# Sequential Redesign of an Antibody Fv Against a Putative YoeB mRNA Interferase

## Starting design and how it sat

The target was a putative mRNA interferase YoeB from Bacteria, a small protein of the kind that cuts messenger RNA.

Target sequence: MYEIEFSKEAVKHVLLMRKSSPQLFKKLEKLLDELREHPYTGTGHPEQLRYLEGVWSRQLDKKNRIRYMVNETTVIVFIISAWGHYDDK

The binder was an antibody Fv, with a heavy chain variable domain (HC) and a light chain variable domain (LC).

Starting design: VH: QVQLQESGPGLVKPSQTLSLSCTVSGGSVSSPKYYWSWIRQYPGKGLEWIGYIRYRGRTNYNPSLKSRITISQHTSENQFSLKLNSVTVADTAVYYCARHPDIYTDERDAGIWGQGTMVTVSS VL: QSVLTQPPSASGSPGQSVTISCTGTSSDVDDMDLISWYQHHPGKAPKLIISEGDFRQSGVPDRFSGSKSGNTASLTVSGLQAEDEAEYYCSSSFEPYIWVFGGGTKLTVL

In silico complex, binder last:
Amino acid sequence: MYEIEFSKEAVKHVLLMRKSSPQLFKKLEKLLDELREHPYTGTGHPEQLRYLEGVWSRQLDKKNRIRYMVNETTVIVFIISAWGHYDDK
Amino acid sequence: QVQLQESGPGLVKPSQTLSLSCTVSGGSVSSPKYYWSWIRQYPGKGLEWIGYIRYRGRTNYNPSLKSRITISQHTSENQFSLKLNSVTVADTAVYYCARHPDIYTDERDAGIWGQGTMVTVSS
Amino acid sequence: QSVLTQPPSASGSPGQSVTISCTGTSSDVDDMDLISWYQHHPGKAPKLIISEGDFRQSGVPDRFSGSKSGNTASLTVSGLQAEDEAEYYCSSSFEPYIWVFGGGTKLTVL
Repeated sequence: MYEIEFSKEAVKHVLLMRKSSPQLFKKLEKLLDELREHPYTGTGHPEQLRYLEGVWSRQLDKKNRIRYMVNETTVIVFIISAWGHYDDK
Repeated sequence: QVQLQESGPGLVKPSQTLSLSCTVSGGSVSSPKYYWSWIRQYPGKGLEWIGYIRYRGRTNYNPSLKSRITISQHTSENQFSLKLNSVTVADTAVYYCARHPDIYTDERDAGIWGQGTMVTVSS
Repeated sequence: QSVLTQPPSASGSPGQSVTISCTGTSSDVDDMDLISWYQHHPGKAPKLIISEGDFRQSGVPDRFSGSKSGNTASLTVSGLQAEDEAEYYCSSSFEPYIWVFGGGTKLTVL
């Protein structure tokens, strides 16, 4: 089972999401449960980003994505961001 | 209802190792939702965080104390423990164990502390 | 190496309002959005009363409120009662997962 860690920026995204969008926050919580067990498969169409080596993405909804890296040596999933700004297009 | 209770000797001689246990009831020390911390307060002074342990056994310690601290998980007893090496009179304090939720949970009310146990370091 | 600075004492008369400050040293003022407040009556366990800047815990009277402005978080206690006499600590646990406490403020109800 992987441990989840957050970047400082991702912490801010999660707290803003909890405050402003409870339904989206519940989706995030379920998706993090999946990442602990199987970081490369599951809901939200997991995919590697073509411009960021080693970075994975999953959809939270049509506007928001979670981006993360998986360190297999430390068994940690590192959440880079949890709120998409559409700037990765 | 989740409760935390500290246990261990109340008197420790200088240079010895202080050993405390925290027993968790009504919940699981193996829950991925929480940090399990030790905190202390010297009489008449403020609170000082000692360190935490996570459900997978990963620890993080206060840098000022790091060289002397070991926090361990004892899953079969639903406990976590603190060892503080080479104690001095400056380590005389009330020691608390506490549970703090991770930021990704909806349990914003989930901060829980034990009653505390007084540990005196004296020859 | 974050430091949270509180005044060592504060006081007010019953029915008045008192504000206790908690000032950080971080260059990122958003860190103050994550401040929690603890009430500590000597001889008892510290009690979490406010989390995440302004979220009041269950069972805590609504006369307790949290806020922030820039690099300073504040706890306001309105309608002071004798039972509010306690030590109050601010804390932060998110950078980089090190739990930091302020020095504490002794609130006296006159």

Binder residues are labeled HC or LC and numbered sequentially along each chain as shown, not by an antibody scheme; residues without a chain label belong to the target. All structures and binding effects here are model estimates, and no experiment has tested them.

In the starting model, the second heavy-chain loop (CDR-H2) lay along the target's strands. HC R54, Y55, R56 and R58 gathered around E3, with HC R58 also reaching E5. The third heavy-chain loop (CDR-H3) covered a greasy patch: HC I103 sat against F6, V11 and V14, and HC Y104 against F6, L32 and R36. The light chain faced a basic helix, where LC D28 and D31 paired with K12 and K8, and LC E52 paired with R18. LC L34 rested on L15.

Each step below changed the running best, meaning the best design found up to that point.

## 1. R to G at HC position 56, Y to F at HC position 104

HC R56, in CDR-H2, lay against E3 and V75 and hydrogen-bonded to the backbone of T74. HC Y104, in CDR-H3, touched F6, L32 and R36, with a hydrogen bond to R36. The predicted effect of the two swaps was negative, and the running best stayed the starting design. HC G56 touched nothing on the target, while HC F104 kept its neighbors but lost the hydrogen bond. Glycine has no side chain to replace what arginine did, which probably contributed.

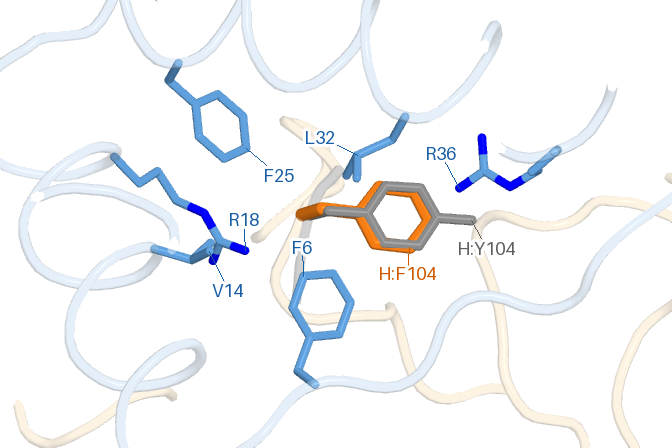
Close-up of Y to F at HC position 104, with the old side chain in gray, the new one in orange and target residues including F6, L32 and R36 in blue. Only one of the repeated predictions is pictured each time, with dashes for its possible hydrogen bonds; only those that persist from model to model count as bonds in the text.

## 2. R to Y at HC positions 54 and 56, D to E at LC position 31

HC R54 lay against E3, and HC R56 held E3, V75 and the backbone of T74. LC D31, in CDR-L1, formed a salt bridge with K8. Together the three swaps had a negative predicted effect, so the running best was unchanged. HC Y54 lost touch with the target, HC Y56 kept only E3, and LC E31 moved to K12 without a salt bridge. Tyrosine is neutral, so the likely cost was two positive charges beside acidic E3, though the light-chain swap may have shared the blame.

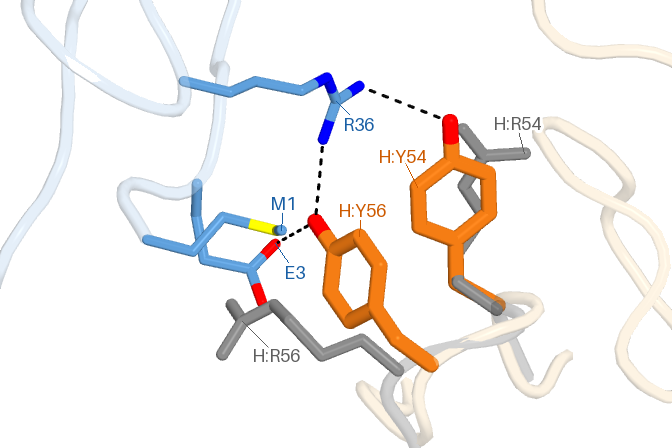
Close-up of R to Y at HC positions 54 and 56, with the old binder laid onto the new pose and target residues M1, E3 and R36 drawn.

## 3. Y to K at HC position 55, Y to F at HC position 104

HC Y55 touched E3 and hydrogen-bonded to the backbone of Y2; HC Y104 held F6, L32 and R36. For this pair, too, the predicted effect was negative, and the starting design remained the running best. HC K55 still touched E3 but no longer bonded to Y2, and HC F104 kept F6 and L32 while losing R36 altogether. The lost polar contacts offer a plausible reason, but the step cannot say which swap mattered more.

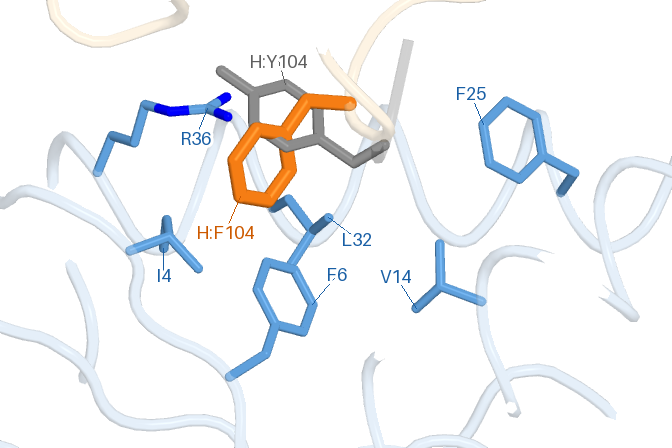
Close-up of Y to F at HC position 104, with target residues including F6, L32 and R36.

## 4. R to T at HC position 58, T to D at HC position 105, Q to P at LC position 57

HC R58 made salt bridges with both E3 and E5. HC T105 gave a backbone hydrogen bond to R18, and LC Q57, in CDR-L2, had no lasting contact. The predicted effect was negative; nothing was carried forward. HC T58 managed a hydrogen bond to E3, HC D105 kept its backbone bond to R18, and LC P57 remained out of contact. The clearest loss was at HC 58, where a short neutral side chain could not replace arginine's charge between two acids.

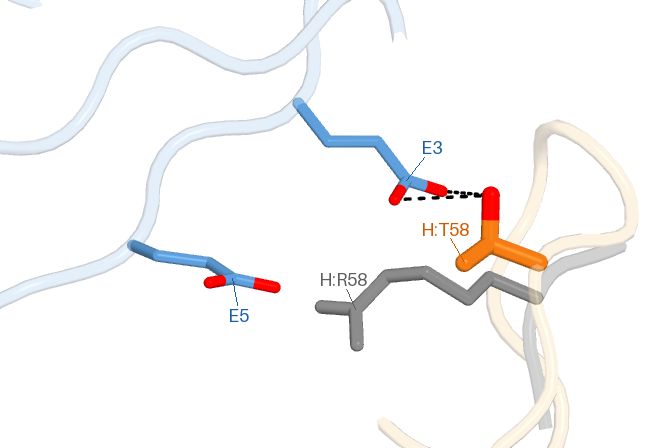
Close-up of R to T at HC position 58, beside target residues E3 and E5.

## 5. I to Y at HC position 103, Y to W at HC position 104

HC I103 sat against F6, V11 and V14 and gave a backbone hydrogen bond to R18. Next to it, HC Y104 touched F6, L32 and R36, with a hydrogen bond to R36. The predicted effect was neutral, and the running best was kept. HC Y103 held on to V11 and the backbone bond but left F6 and V14; HC W104 kept all three neighbors without the hydrogen bond. Large aromatic side chains presumably suited this greasy patch well enough to offset the losses.

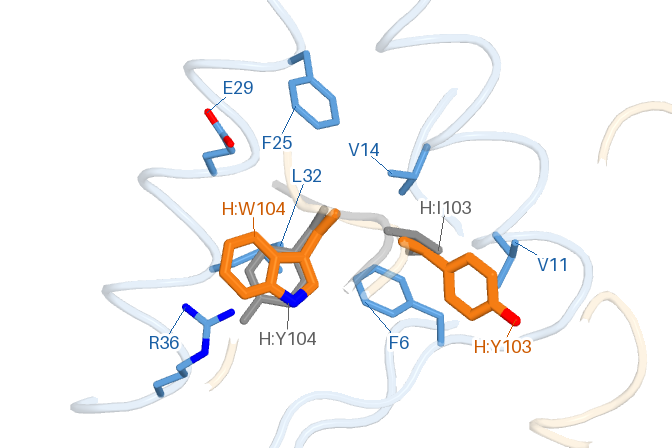
Close-up of I to Y at HC position 103 and Y to W at HC position 104, with target residues including F6, V11, V14, L32 and R36.

## 6. R to N at HC position 56, Y to G at LC position 97

HC R56 again started from its contacts with E3, V75 and the backbone of T74. LC Y97, in CDR-L3, hydrogen-bonded to the backbone of F6. The swaps gave a negative predicted effect, and the design they changed stayed in place. HC N56 formed a hydrogen bond to E3, but LC G97 touched nothing. Salt bridges appeared elsewhere, from HC K33 to E29 and from HC R54 to E3, yet did not make up the difference. Losing the tyrosine side chain may have hurt, though the swaps were not separated.

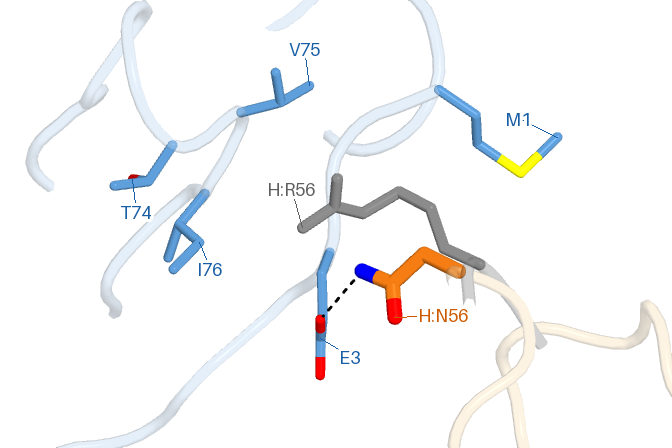
Close-up of R to N at HC position 56, with target residues M1, E3, T74, V75 and I76.

## 7. R to D at HC position 56, D to N at HC position 102, Y to R at HC position 104

HC R56 lay beside E3, HC D102 made only marginal contact with F6, and HC Y104 sat among F6, L32 and R36. Here the predicted effect was strongly negative, and the running best did not change. The model gave no reliable placement for the altered binder, so no new contacts can be read. Charge offers a likely reason: the swaps put an acid near E3 and a base near R36, like against like in both places.

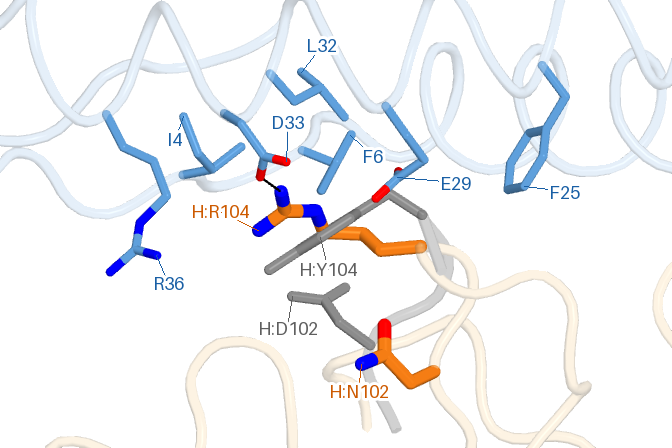
Close-up of D to N at HC position 102 and Y to R at HC position 104, with target residues including F6, L32 and R36.

## 8. Y to L at HC position 104, R to K at HC position 108

HC Y104 had its usual contacts with F6, L32 and R36. HC R108, also in CDR-H3, sat close to R18, which carries the same charge. No real change was predicted, and the running best was retained. HC L104 touched F6, F25 and L32, giving up R36, while HC K108 made no lasting contact. HC R54 also drew away from E3. Leucine is greasy like its new neighbors, which probably balanced the missing hydrogen bond.

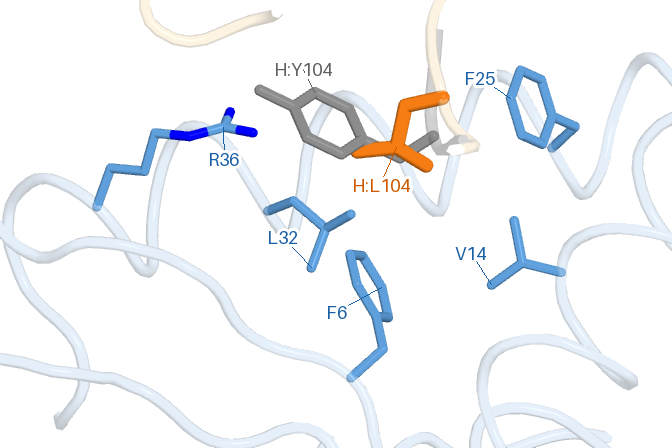
Close-up of Y to L at HC position 104, with target residues F6, V14, F25, L32 and R36.

## 9. R to Q at HC position 58, S to H at LC position 26, Y to G at LC position 97

HC R58 bridged E3 and E5, LC S26 was out of contact, and LC Y97 bonded to the backbone of F6. The predicted effect of this trio was negative, leaving the starting design as the running best. HC Q58 only grazed E3, and neither LC H26 nor LC G97 held the target. HC R54 and Y55 gained polar contacts with E3, without rescuing the design. Glutamine is polar but uncharged, so the lost salt bridges were a likely part of the cost.

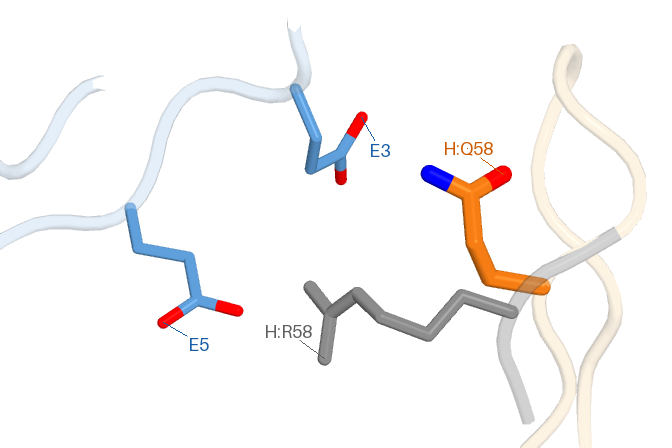
Close-up of R to Q at HC position 58, beside target residues E3 and E5.

## 10. R to T at HC position 56, T to S at HC position 105, E to D at HC position 107

HC R56 touched E3 and V75 and bonded to the backbone of T74. HC T105 supplied its backbone hydrogen bond to R18, and HC E107 had no lasting contact. The predicted effect was positive, and all three swaps entered the running best. HC T56 both touched and hydrogen-bonded to E3, HC S105 kept the backbone bond, and HC D107 stayed out of contact. HC R54 now formed a salt bridge with E3. Perhaps the smaller threonine left room for that pairing, but no swap was isolated.

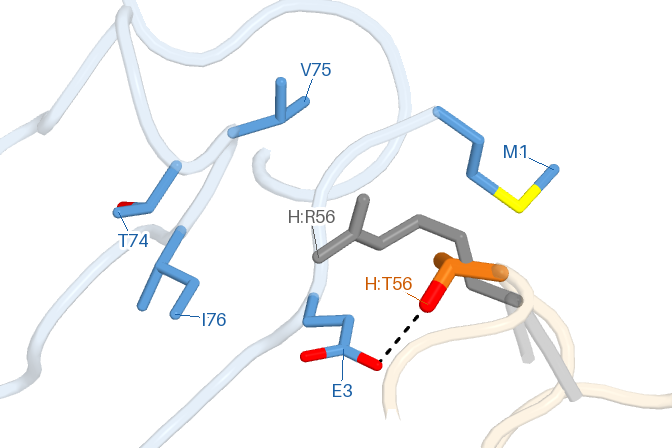
Close-up of R to T at HC position 56, with target residues M1, E3, T74, V75 and I76.

## 11. R to Y at HC position 58, Y to A at LC position 97

In the new running best, HC R58 formed a salt bridge with E3 and touched I76. LC Y97 touched E5 and bonded to the backbone of F6. The predicted effect of changing both was strongly negative, so the design from Step 10 stood. Neither HC Y58 nor LC A97 kept any lasting contact, although HC Y55 gained a hydrogen bond to R36. As with the other neutral side chains tried at HC 58, the missing positive charge near E3 was a probable cause.

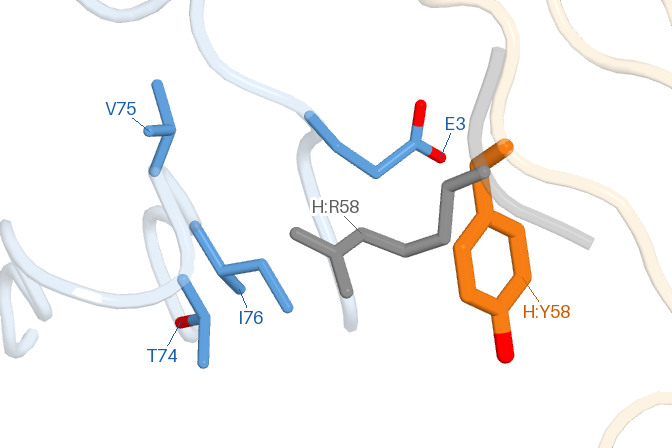
Close-up of R to Y at HC position 58, with target residues E3, T74, V75 and I76.

## 12. R to H at HC position 54, E to Q at LC position 95

HC R54 held E3 by contact and salt bridge. LC E95, in CDR-L3, lay against K8. A large negative effect was predicted, and the Step 10 design remained the running best. HC H54 kept E3 through a hydrogen bond, whereas LC Q95 left K8 and just brushed F6. HC Y55 lost its contacts with E3 and Y2 as well. Both swaps weakened charge pairing with the target, a reasonable explanation that does not divide the loss between them.

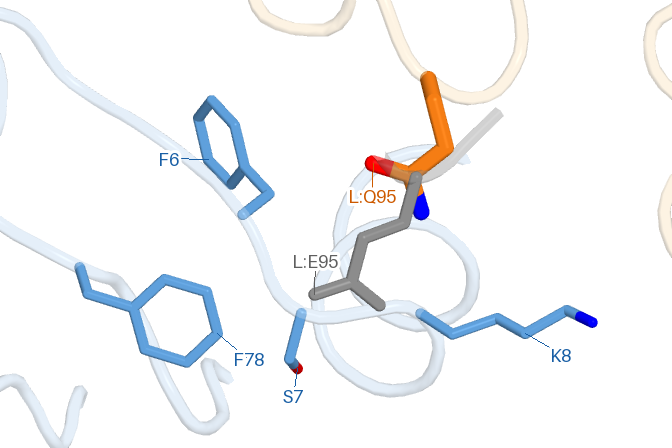
Close-up of E to Q at LC position 95, with target residues F6, S7, K8 and F78.

## 13. I to P at HC position 103, Y to A at LC position 97

HC I103 filled the space by F6, V11 and V14, and LC Y97 reached E5 and the backbone of F6. The outcome was a negative predicted effect; neither swap was kept. HC P103 preserved F6, V11 and the backbone bond to R18 but lost V14, while LC A97 touched nothing. LC L34 gained V11. Reduced greasy contact at HC 103 and the lost tyrosine could both have contributed.

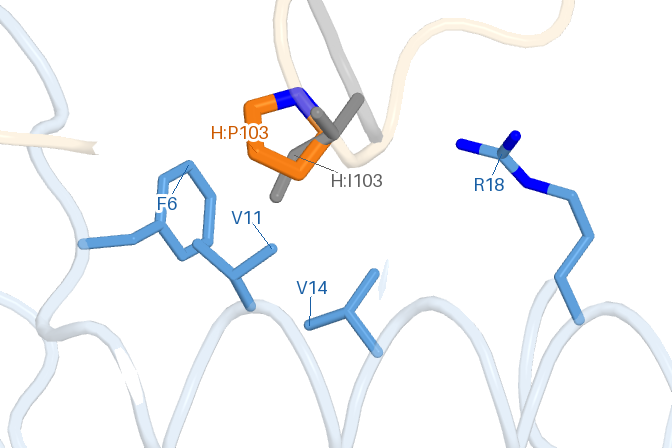
Close-up of I to P at HC position 103, with target residues F6, V11, V14 and R18.

## 14. R to E at HC position 54, E to G at LC position 95, Y to I at LC position 97

HC R54 paired with E3, LC E95 lay against K8, and LC Y97 touched E5 and bonded to the backbone of F6. The predicted effect was strongly negative, and the running best was untouched. No dependable pose emerged, so the new side chains cannot be assigned contacts. Reversing the charge at HC 54 would set acid against acid at E3, which likely contributed to the failure.

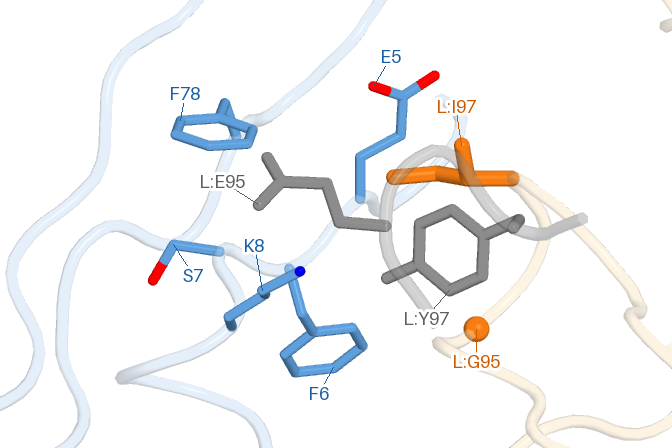
Close-up of E to G at LC position 95 and Y to I at LC position 97, with target residues E5, F6, S7, K8 and F78.

## 15. R to F at HC position 54, D to P at HC position 106

HC R54 had its salt bridge with E3. HC D106, in CDR-H3, sat near E29, another acid. The predicted effect was negative, and the Step 10 design was kept. HC F54 still touched E3 but could not pair with its charge, and HC P106 only skimmed E29. HC Y55 again lost E3 and the backbone of Y2. The lost charge at HC 54 is the likeliest reason, since removing the acid at HC 106 should have eased repulsion.

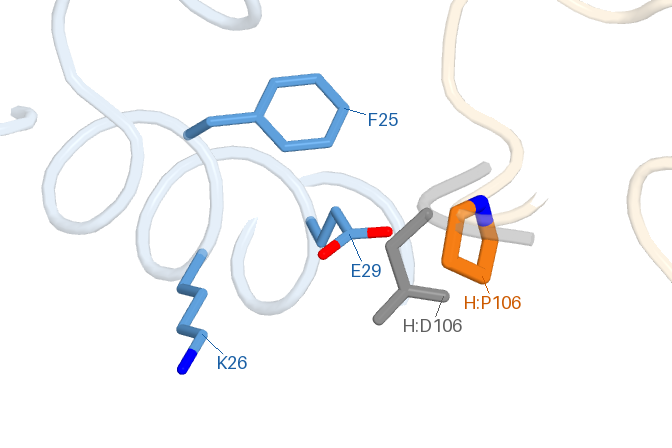
Close-up of D to P at HC position 106, with target residues F25, K26 and E29.

## 16. D to S at HC position 106, Y to K at LC position 97

HC D106 was still close to like-charged E29, and LC Y97 still touched E5 and bonded to the backbone of F6. This time the predicted effect was positive, and both swaps joined the running best. HC S106 touched F25 and hydrogen-bonded to E29 through both its side chain and its backbone. LC K97 kept only a faint contact with E5. Replacing a repelled acid with a small polar residue probably helped; the contacts give no clear benefit from LC K97.

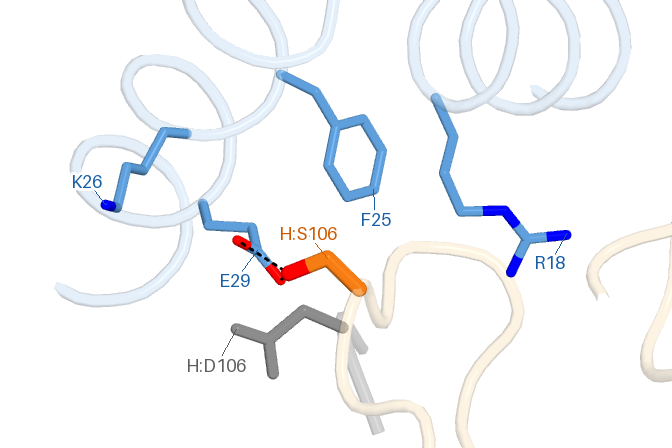
Close-up of D to S at HC position 106, with target residues R18, F25, K26 and E29.

## 17. S to A at HC position 31, D to E at LC position 33

HC S31, in CDR-H1, had no lasting contact, while LC D33, in CDR-L1, touched L15. The predicted effect was positive, and both swaps were carried forward. HC A31 stayed out of contact and LC E33 hardly met L15. The gains lay elsewhere: HC K33 formed a salt bridge with E29, and HC Y104 reached I4. Some contacts with F25 and R18 were lost. The direct contacts of the swapped residues do not explain the improvement.

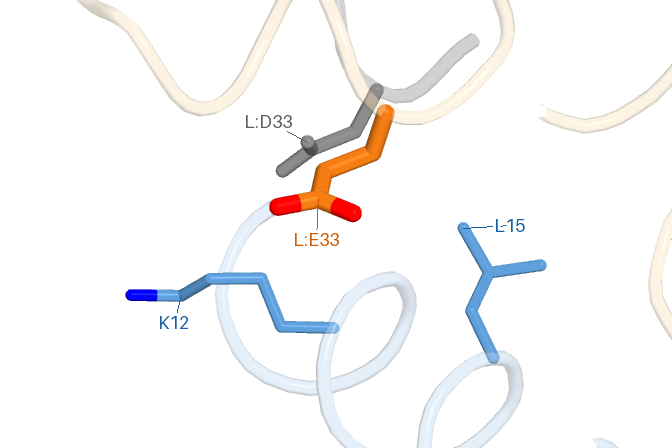
Close-up of D to E at LC position 33, with target residues K12 and L15.

## 18. Y to A at HC position 55, R to K at HC position 58

HC Y55 touched M1 and E3 and bonded to the backbone of Y2. HC R58 touched E3 and I76, with a salt bridge to E3 and a hydrogen bond to the backbone of T74. The predicted effect was neutral, and the Step 17 design was kept. HC A55 lost the target, HC K58 retained only contact with E3, and LC D28 lost its salt bridge with K8. HC T56 gained M1. Lysine's retained positive charge may have softened the losses.

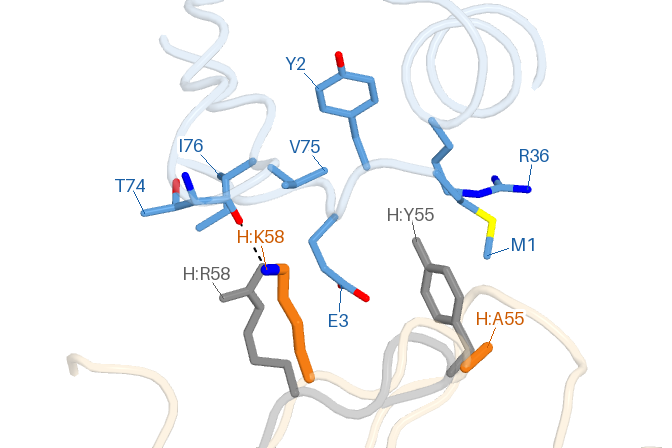
Close-up of Y to A at HC position 55 and R to K at HC position 58, with target residues including M1, Y2, E3, T74 and I76.

## Best design and what the target favored

The best design overall was the one reached in Step 17, with a large predicted improvement over the start.

Best design: VH: QVQLQESGPGLVKPSQTLSLSCTVSGGSVSAPKYYWSWIRQYPGKGLEWIGYIRYTGRTNYNPSLKSRITISQHTSENQFSLKLNSVTVADTAVYYCARHPDIYSSDRDAGIWGQGTMVTVSS VL: QSVLTQPPSASGSPGQSVTISCTGTSSDVDDMELISWYQHHPGKAPKLIISEGDFRQSGVPDRFSGSKSGNTASLTVSGLQAEDEAEYYCSSSFEPKIWVFGGGTKLTVL

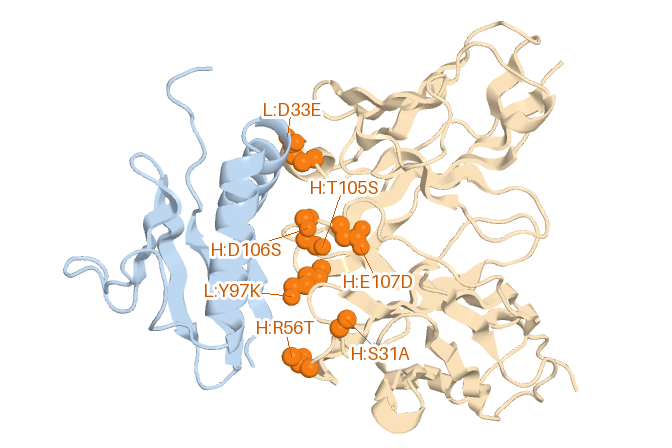
The whole final complex, with the target in pale blue, the binder in pale orange and the side chains that differ from the start as orange spheres.

The predictions favored a positive charge facing E3. At HC 54, Y, F, H and E all fared worse than arginine, always alongside other swaps. At HC 58, T, Q and Y also fared worse, while lysine, tested with Y55A, was neutral. HC 56 differed: G, N, Y and D appeared in losing sets, but threonine appeared in a winning one. A small side chain that can hydrogen-bond to E3 may suffice there, although asparagine's result shows that such a bond alone is no guarantee.

In CDR-H3, the patch around F6, V11, V14 and L32 favored greasy or aromatic side chains. Isoleucine served at HC 103, with tyrosine tolerated. At HC 104, tryptophan and leucine were neutral, so the hydrogen bond to R36 did not look essential; phenylalanine's two poor results came with other swaps. Arginine there, near R36, is best avoided. At HC 106, near E29, small polar serine looked preferable to an acid.

On the light chain, the basic helix was met by acids: in the best model LC D28 paired with K8, D30 with K12, E52 with R18 and D54 with K19. Those four were never swapped, so their importance is inferred from contacts alone. Losing the acid at LC 95 accompanied two large setbacks, both confounded by changes at HC 54. LC 97 remains unsettled: G, A and I appeared in losing sets, yet lysine was part of a winning one.

For a new binder, the predictions favor bases toward E3, a greasy CDR-H3 center, a small polar residue by E29 and acids along the K8 to K19 helix. They advise against placing acids beside E3 or E29, or bases beside R36.